# Fitting a nanobody to a patch of grease and charge

The target, a transcriptional regulator, offers a mostly helical site where phenylalanine, leucine and isoleucines lie among lysines and acidic residues. A binder has to cover the greasy side chains without stranding their charged neighbors away from water.

Target sequence: MSENRVTAAFEAAREKFDSFATVCGILDISNAYAYHVMKEGEMSLPCALKMEIILEGDITWRELCPRQAAKIDVVKERMTIAL

Starting nanobody: QVQLVESGGGLVQAGGSLRLSCAASGRTFSIILMGWFRQAPGKEREFVAAILWNSGSTYYADSVKGRFTISRDNAKNTVYLQMNSLKPEDTAVYYCAALSLNLGGPGPPGKFYWGQGTQVTVSS

This is the structural model for those sequences.
Amino acid sequence: MSENRVTAAFEAAREKFDSFATVCGILDISNAYAYHVMKEGEMSLPCALKMEIILEGDITWRELCPRQAAKIDVVKERMTIAL
Amino acid sequence: QVQLVESGGGLVQAGGSLRLSCAASGRTFSIILMGWFRQAPGKEREFVAAILWNSGSTYYADSVKGRFTISRDNAKNTVYLQMNSLKPEDTAVYYCAALSLNLGGPGPPGKFYWGQGTQVTVSS
Repeated sequence: MSENRVTAAFEAAREKFDSFATVCGILDISNAYAYHVMKEGEMSLPCALKMEIILEGDITWRELCPRQAAKIDVVKERMTIAL
Repeated sequence: QVQLVESGGGLVQAGGSLRLSCAASGRTFSIILMGWFRQAPGKEREFVAAILWNSGSTYYADSVKGRFTISRDNAKNTVYLQMNSLKPEDTAVYYCAALSLNLGGPGPPGKFYWGQGTQVTVSS
């Protein structure tokens, strides 16, 4: 089985909110976008943050947009300012 | 922070009606959704209804569609749940919930807030 955390997040959210349609409504996304991001294993950072919040931290934004998280980490590592 | 206060619970006969209220206070400008969950003894908390704050779009669990109506009063930061045709199976503690989103500021990006709950008991 795929280790896709986006799919796991949508399944957890559907369980919490009773239906996929409700989850998409809360996230303010189309069904097509939802299927796309589940297939890719990567959602937008704003959407990932919303999903982490509605799941009360059970799946983190870093798990939901791992490529974006990696880019953020590279930028942080190259900064020379401690504060 | 957001505080949620529910009211309107009580005892009602099957087939009857009840209206729950939930008032939000605090940093309410960040609220994007309010809604209701319920929990019967020995069961997991389950979704009942939600309303998106800006659009007013509403969502319902299948078990309550056609019987319950969620609505809002934006001026009062208050959400209502009108419960009609009540059944003994609707007996539960009803919790108000709010989803806040805080992007770009210091602190957590947002939170799912819960009220303390109000008891609804439907007798046969």

Every structure and binding change here was calculated by a computer model, and none was measured. Residues are numbered sequentially along each chain, not by an antibody scheme.

At the start, the nanobody's framework and first two binding loops, CDR1 and CDR2, covered target Phe17, Asp18, Thr22, Gly25 and Ile26. Its third loop, CDR3, reached from target Lys16 and Phe17 across to the stretch between Leu49 and Glu56.

## Round 1: Tyr59 to Ile, Ser100 to His, Phe112 to Ile

Replacing binder Tyr59 with Ile, Ser100 with His and Phe112 with Ile sharply decreased predicted affinity. Tyr59 in CDR2 had rested on target Thr22 and Gly25. In CDR3, Ser100 had grazed target Ile53, while Phe112 lay against Lys16, Phe17, Ile54 and Glu56.

The variant had no reliable pose. Trading two flat rings for branched side chains may have spoiled the fit, but no single replacement could be blamed.

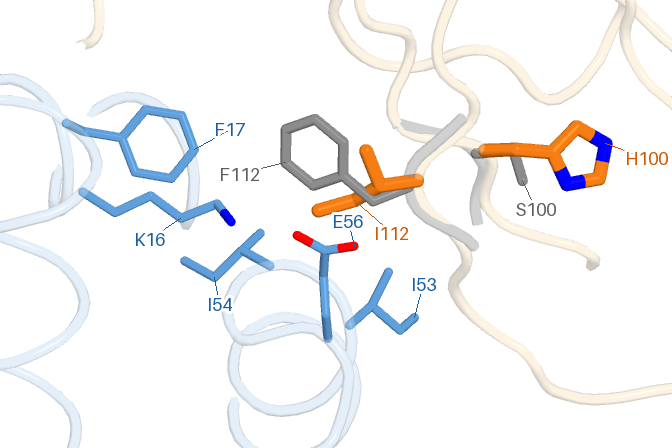
Phe112 to Ile and Ser100 to His are overlaid on the earlier pose near target Lys16, Phe17, Ile53, Ile54 and Glu56, with old side chains gray, new ones orange and target residues blue. The close-ups each come from a single predicted structure, whose polar contacts are dashed; a bond that most other predictions lack is treated as absent in the text.

## Round 2: Leu103 to Met

Changing Leu103 to Met in CDR3 was predicted to destabilize the complex. The leucine had packed against target Leu49, whereas methionine found no lasting contact, although binder Trp114 gained packing on target Glu56. A compact, branched side chain probably sat against Leu49 more readily than a flexible one.

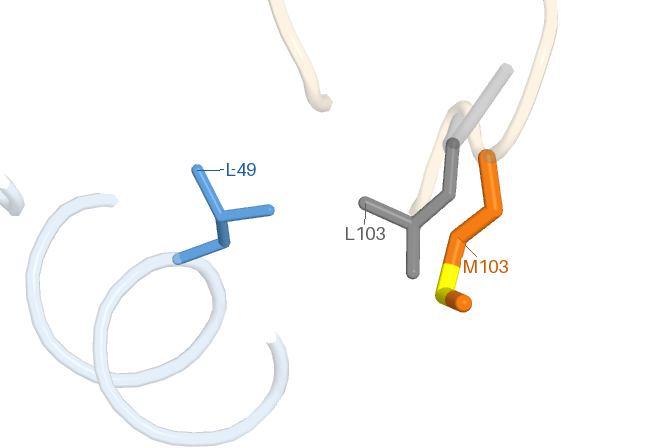
Leu103 to Met is shown with target Leu49.

## Round 3: Pro109 to Ala

With Pro109 changed to Ala, predicted affinity held about level. This CDR3 proline had leaned on target Leu49, and alanine merely brushed Ile53, so the ring's contact seemed dispensable in this design. The starting sequence remained the best design so far.

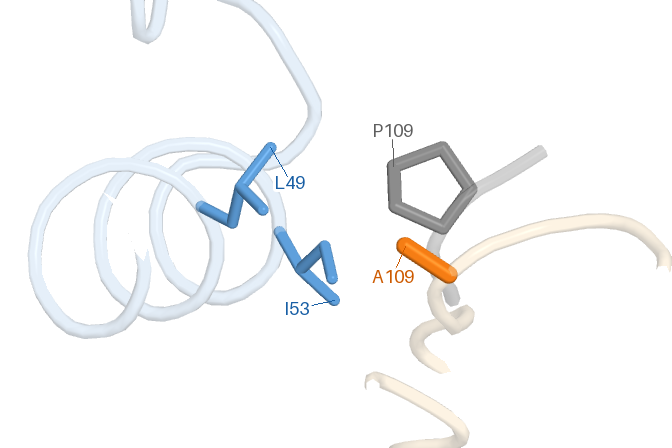
Pro109 to Ala appears beside target Leu49 and Ile53.

## Round 4: Phe112 to Tyr

Replacing Phe112 with Tyr caused a large decrease in predicted affinity. The phenylalanine had nestled among target Lys16, Phe17, Ile54 and Glu56, and with tyrosine the model could not place the nanobody confidently. Tyrosine adds only a hydroxyl, which suggests that this spot had no room or no hydrogen-bond partner for it.

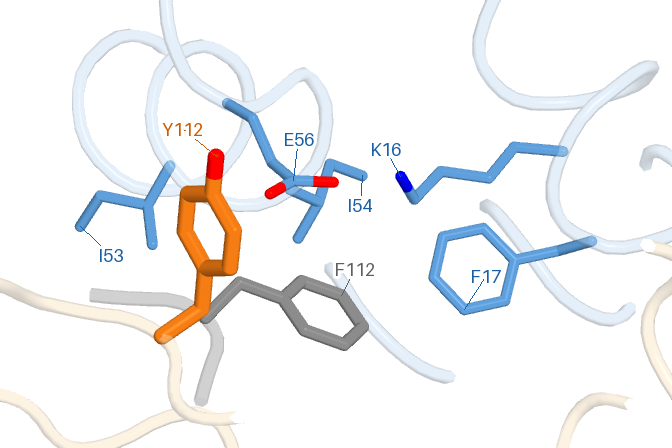
Phe112 to Tyr is superimposed on the earlier pose among target Lys16, Phe17, Ile53, Ile54 and Glu56.

## Round 5: Lys111 to Tyr

Swapping Lys111 for Tyr increased predicted affinity, giving a new best design so far. Both side chains at this CDR3 position only skimmed target Ile53, so direct contact did not explain the gain.

Elsewhere, binder Trp114 picked up packing on target Glu56, and Pro109 now lay against Glu52 and Ile53 as well as Leu49. Tyrosine may have helped by settling the loop.

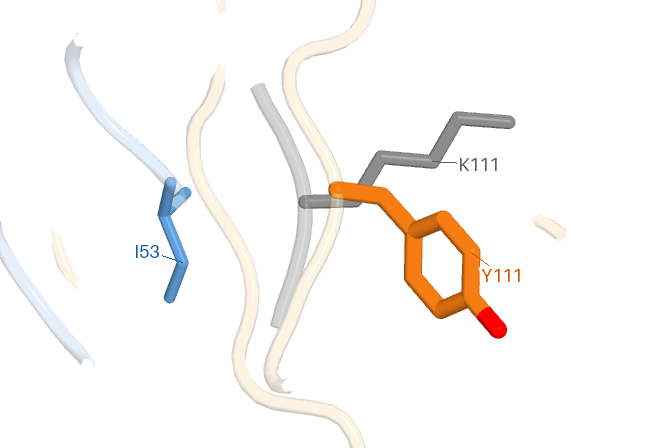
Lys111 to Tyr is drawn next to target Ile53.

## Round 6: Leu99 to Asp, Pro109 to Tyr, Phe112 to Asn

Together, Leu99 to Asp, Pro109 to Tyr and Phe112 to Asn were predicted to destabilize the complex severely. Leu99 in CDR3 had covered target Ile53 and Ile54, and Pro109 and Phe112 had supplied packing on either side. No dependable pose remained. Putting a charge and an amide against greasy surface was a plausible cause, though the larger residue at 109 could also have contributed.

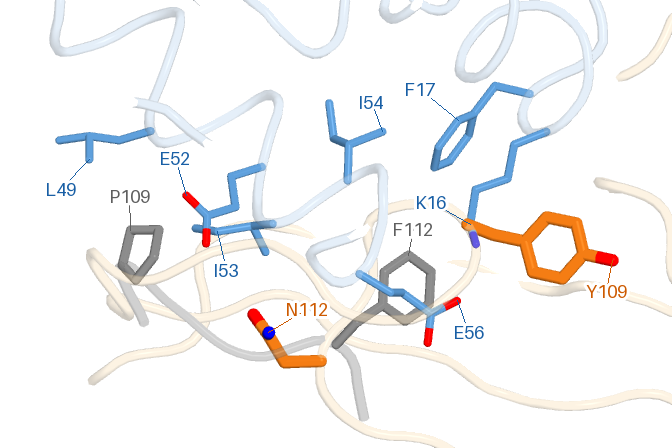
Phe112 to Asn and Pro109 to Tyr are laid over the earlier pose with target Lys16, Phe17, Leu49, Glu52, Ile53, Ile54 and Glu56.

## Round 7: Pro109 to Trp, Tyr111 to Leu, Phe112 to Thr

Combining Pro109 to Trp, Tyr111 to Leu and Phe112 to Thr sent predicted affinity steeply down, and left the binding position uncertain. The variant put a bulky ring where proline had met target Leu49, Glu52 and Ile53, gave up the newly adopted tyrosine, and shrank the side chain facing target Phe17. Any of these might have mattered.

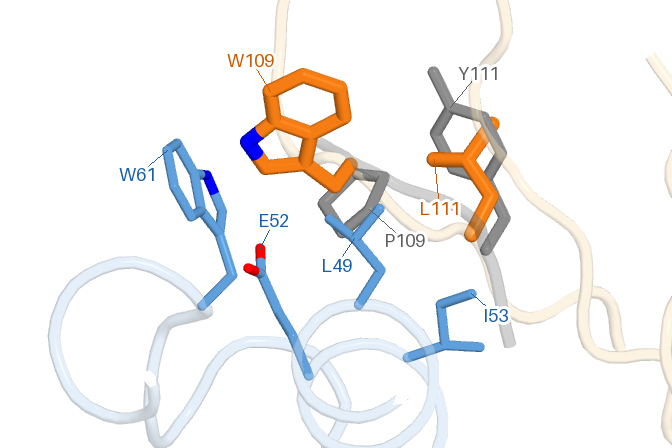
Pro109 to Trp and Tyr111 to Leu are shown near target Leu49, Glu52, Ile53 and Trp61.

## Round 8: Leu99 to Glu, Pro109 to Phe, Tyr111 to Val

The replacements Leu99 to Glu, Pro109 to Phe and Tyr111 to Val greatly decreased predicted affinity. Although Phe112 was intact, no trustworthy pose emerged. Glutamate is a poor chemical match for target Ile53 and Ile54, which leucine had covered, but its effect could not be separated from the other two changes near Ile53.

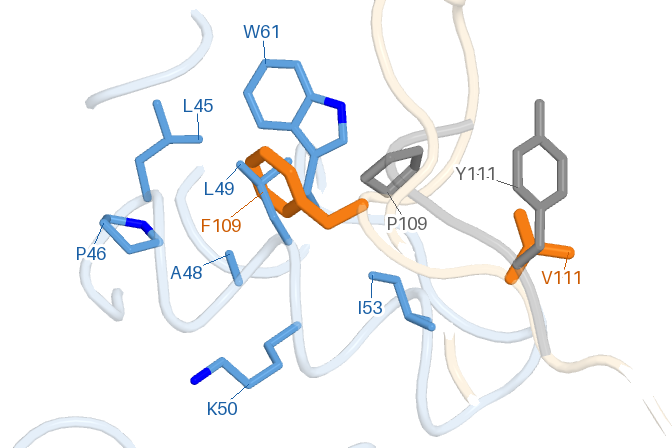
Pro109 to Phe and Tyr111 to Val are overlaid on the earlier pose near target Leu45, Pro46, Leu49, Lys50, Ile53 and Trp61.

## Round 9: Leu99 to Met

Changing Leu99 to Met was predicted to stabilize the complex, and this variant became the best design so far. Methionine kept leucine's contacts with target Ile53 and Ile54 and also reached Ile26 and Lys50. Its longer, unbranched chain probably followed this surface better while staying nonpolar.

The surrounding interface adjusted too. Binder Phe37 gained packing on target Lys16 and binder Phe47 on target Asp18, while Phe112 lost Ile54 and Trp114 stopped packing on Glu56.

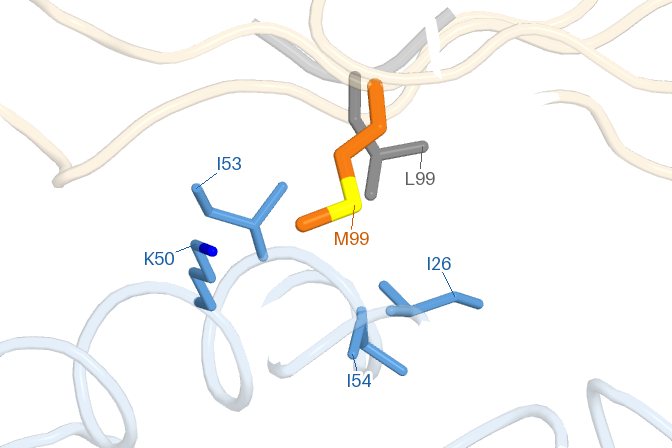
Leu99 to Met is shown among target Ile26, Lys50, Ile53 and Ile54.

## Round 10: Leu33 to Val, Met99 to Tyr, Ser100 to Phe

After Leu33 to Val, Met99 to Tyr and Ser100 to Phe, predicted affinity decreased drastically. Leu33 in CDR1 and Met99 had both touched target Ile26, with Ser100 at the fringe of Ile53. Shortening the first and putting rings at the other two may have left a gap beside a crowded spot, but there was no credible pose to check this against.

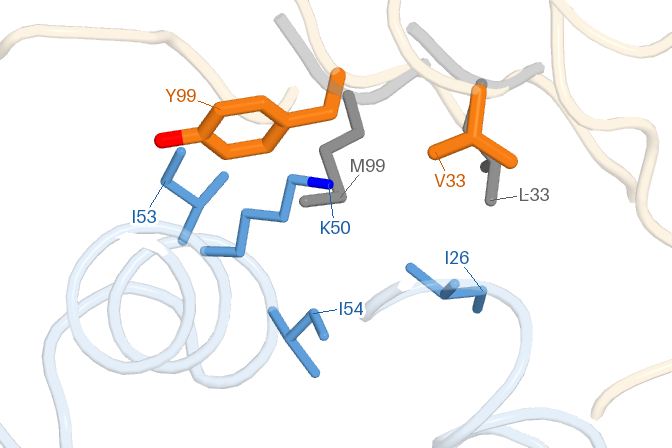
Met99 to Tyr and Leu33 to Val are placed on the earlier pose with target Ile26, Lys50, Ile53 and Ile54.

## Round 11: Leu52 to Phe, Tyr59 to Thr, Ser100 to Glu

Making Leu52 to Phe, Tyr59 to Thr and Ser100 to Glu at once was predicted to destabilize the complex heavily. Leu52 in CDR2 had touched target Ile26, and Tyr59 had spanned Thr22 and Gly25. Glycine leaves a flat stretch of helix that a ring can cover and threonine probably cannot. With an added charge near target Ile53 and no secure pose, however, the cause stayed open.

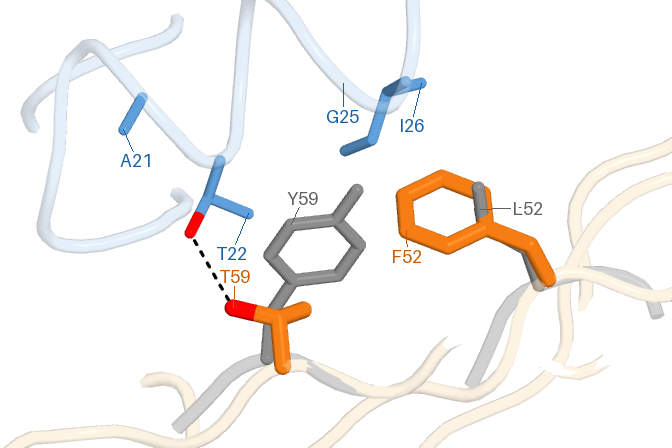
Leu52 to Phe and Tyr59 to Thr appear with target Ala21, Thr22, Gly25 and Ile26.

## Round 12: Phe112 to Tyr

Phe112 to Tyr, now in the design carrying Met99 and Tyr111, produced another large decrease in predicted affinity. Phenylalanine had still packed on target Lys16, Phe17 and Glu56, and the tyrosine variant again lacked a convincing pose. The same result in two backgrounds strengthened the inference that the hydroxyl did not fit.

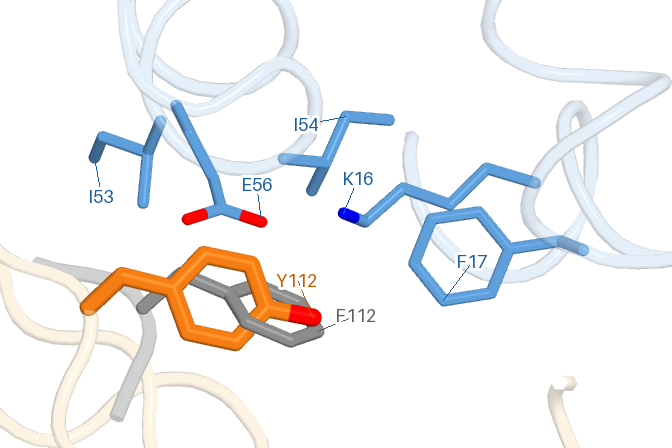
Phe112 to Tyr is drawn with target Lys16, Phe17, Ile53, Ile54 and Glu56.

## Round 13: Phe29 to Ser, Leu52 to Lys, Leu101 to Tyr

The combination of Phe29 to Ser, Leu52 to Lys and Leu101 to Tyr increased predicted affinity, and all three were carried forward. Lys52 traded leucine's packing on target Ile26 for a salt bridge with Asp28 and a hydrogen bond to the backbone of Gly25. A long, positive side chain suits such a boundary between greasy and polar surface.

In CDR3, Leu101 had by then only brushed target Ile53, whereas tyrosine packed on both Lys50 and Ile53. Position 29 in CDR1 made no steady contact either way, and binder Leu33 gained packing on target Phe17. Lys52 and Tyr101 were both plausible contributors, but neither was tested alone.

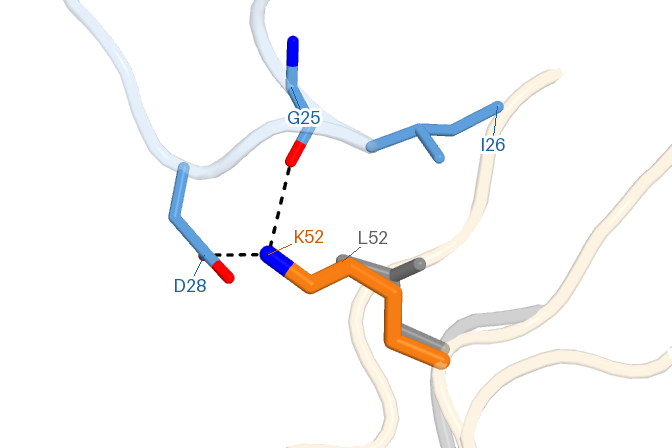
Leu52 to Lys is shown beside target Gly25, Ile26 and Asp28.

## Round 14: Gly110 to Glu

Replacing Gly110 with Glu in CDR3 was predicted to destabilize the complex substantially. Glycine had only grazed target Ile53, and glutamate made no stable contact.

Other binder residues shifted: Leu33 lost target Phe17, Phe47 lost Asp18 and Pro109 lost Leu49, while Tyr101 gained Leu49 and Phe112 regained Ile54. Such scattered changes suggested that the loop had been disturbed.

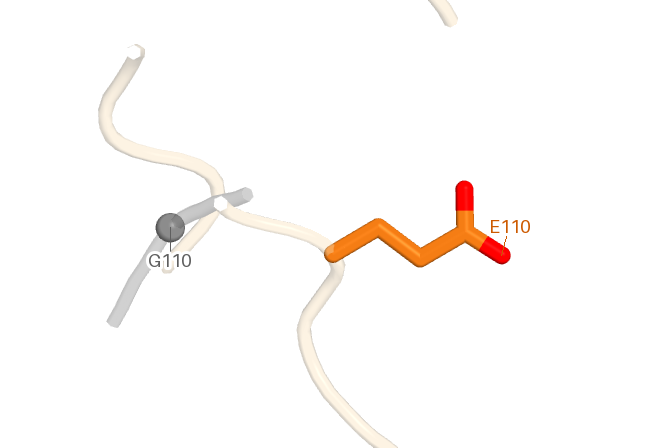
Gly110 to Glu is shown with the old binder laid onto the new pose and no target residue close enough to draw.

## Round 15: Gly110 to Leu

With Gly110 changed to Leu, predicted affinity decreased sharply. Glycine's light touch on target Ile53 gave way to no reliable pose at all. Since charged and nonpolar replacements both fared badly, the loop probably needed glycine's small size or backbone freedom.

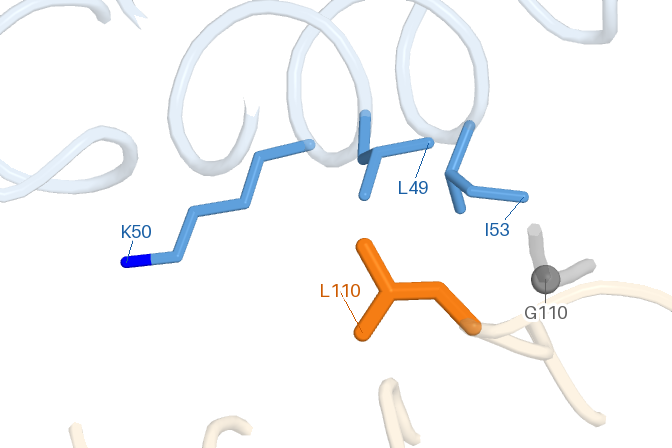
Gly110 to Leu appears near target Leu49, Lys50 and Ile53.

## Round 16: Thr58 to Gly

Changing Thr58 to Gly in CDR2 left predicted affinity essentially unchanged. Neither residue held a contact with the target, which fits the lack of effect. The best design so far kept its threonine.

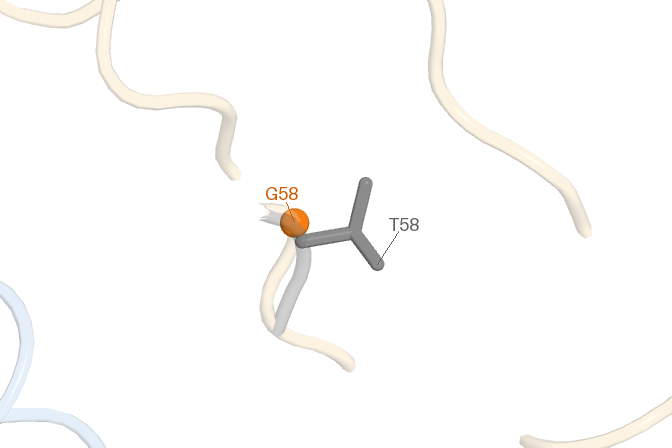
Thr58 to Gly is shown with no target residue near enough to draw.

## Round 17: Met99 to Ala, Ser100 to His, Tyr101 to Glu

Met99 to Ala, Ser100 to His and Tyr101 to Glu were together predicted to destabilize the complex markedly. Met99 had been packing on target Lys50, Ile53 and Ile54, and Tyr101 on Lys50 and Ile53. Afterward the pose shifted, and all three new residues merely skimmed Ile53, as Ser100 had done. Lost packing was the likely cost, and glutamate formed no salt bridge with Lys50 to offset it.

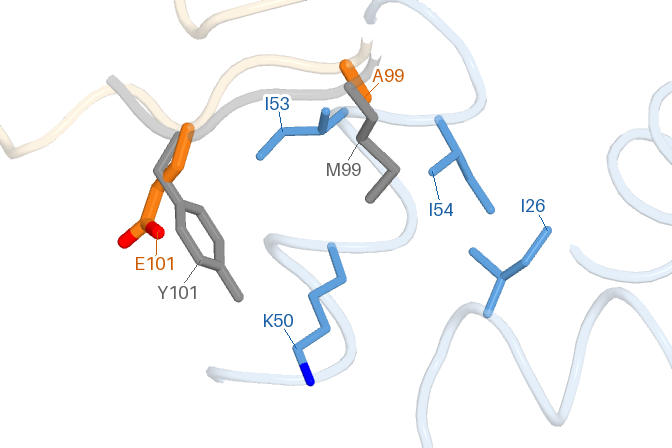
Met99 to Ala and Tyr101 to Glu are drawn with target Ile26, Lys50, Ile53 and Ile54.

## What this target wants

The best design overall came from round 13 and carried Phe29 to Ser, Leu52 to Lys, Leu99 to Met, Leu101 to Tyr and Lys111 to Tyr. Its predicted affinity was far above the start's, and its interface was modelled with confidence.

Final nanobody: QVQLVESGGGLVQAGGSLRLSCAASGRTSSIILMGWFRQAPGKEREFVAAIKWNSGSTYYADSVKGRFTISRDNAKNTVYLQMNSLKPEDTAVYYCAAMSYNLGGPGPPGYFYWGQGTQVTVSS

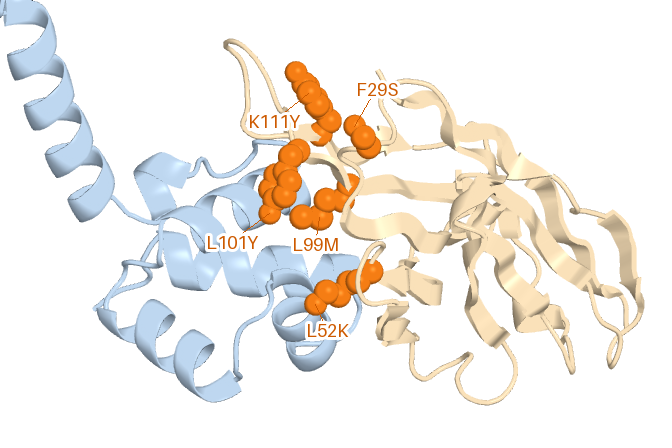
The whole final complex shows the target in pale blue and the binder in pale orange, with side chains that differ from the start as orange spheres.

The predictions favor nonpolar cover for the target's greasy residues: phenylalanine at binder position 112 against Phe17, and flexible methionine at 99 across Lys50, Ile53 and Ile54. Binder Leu33, Phe37, Phe47 and Tyr59 completed the packing from target Lys16 to Ile26, though none was varied alone. At the polar edges, binder Trp114 hydrogen-bonded to target Glu56, and binder Asp62 made a backbone hydrogen bond with target Asp18 despite their like charges.

The predictions also favor, as part of a combined change, a positive side chain at binder 52 for target Asp28 and an aromatic one at 101 for Lys50 and Ile53. Within CDR3 they favor leucine over methionine at 103, glycine at 110 and tyrosine at 111, the last two probably for loop shape.

The clearest things to avoid are a hydroxyl on the ring at 112 and a sizeable side chain at 110. Acidic, tiny or aromatic residues at 99, rings larger than proline at 109 and loss of the ring at 59 also accompanied large predicted losses, but only alongside other replacements.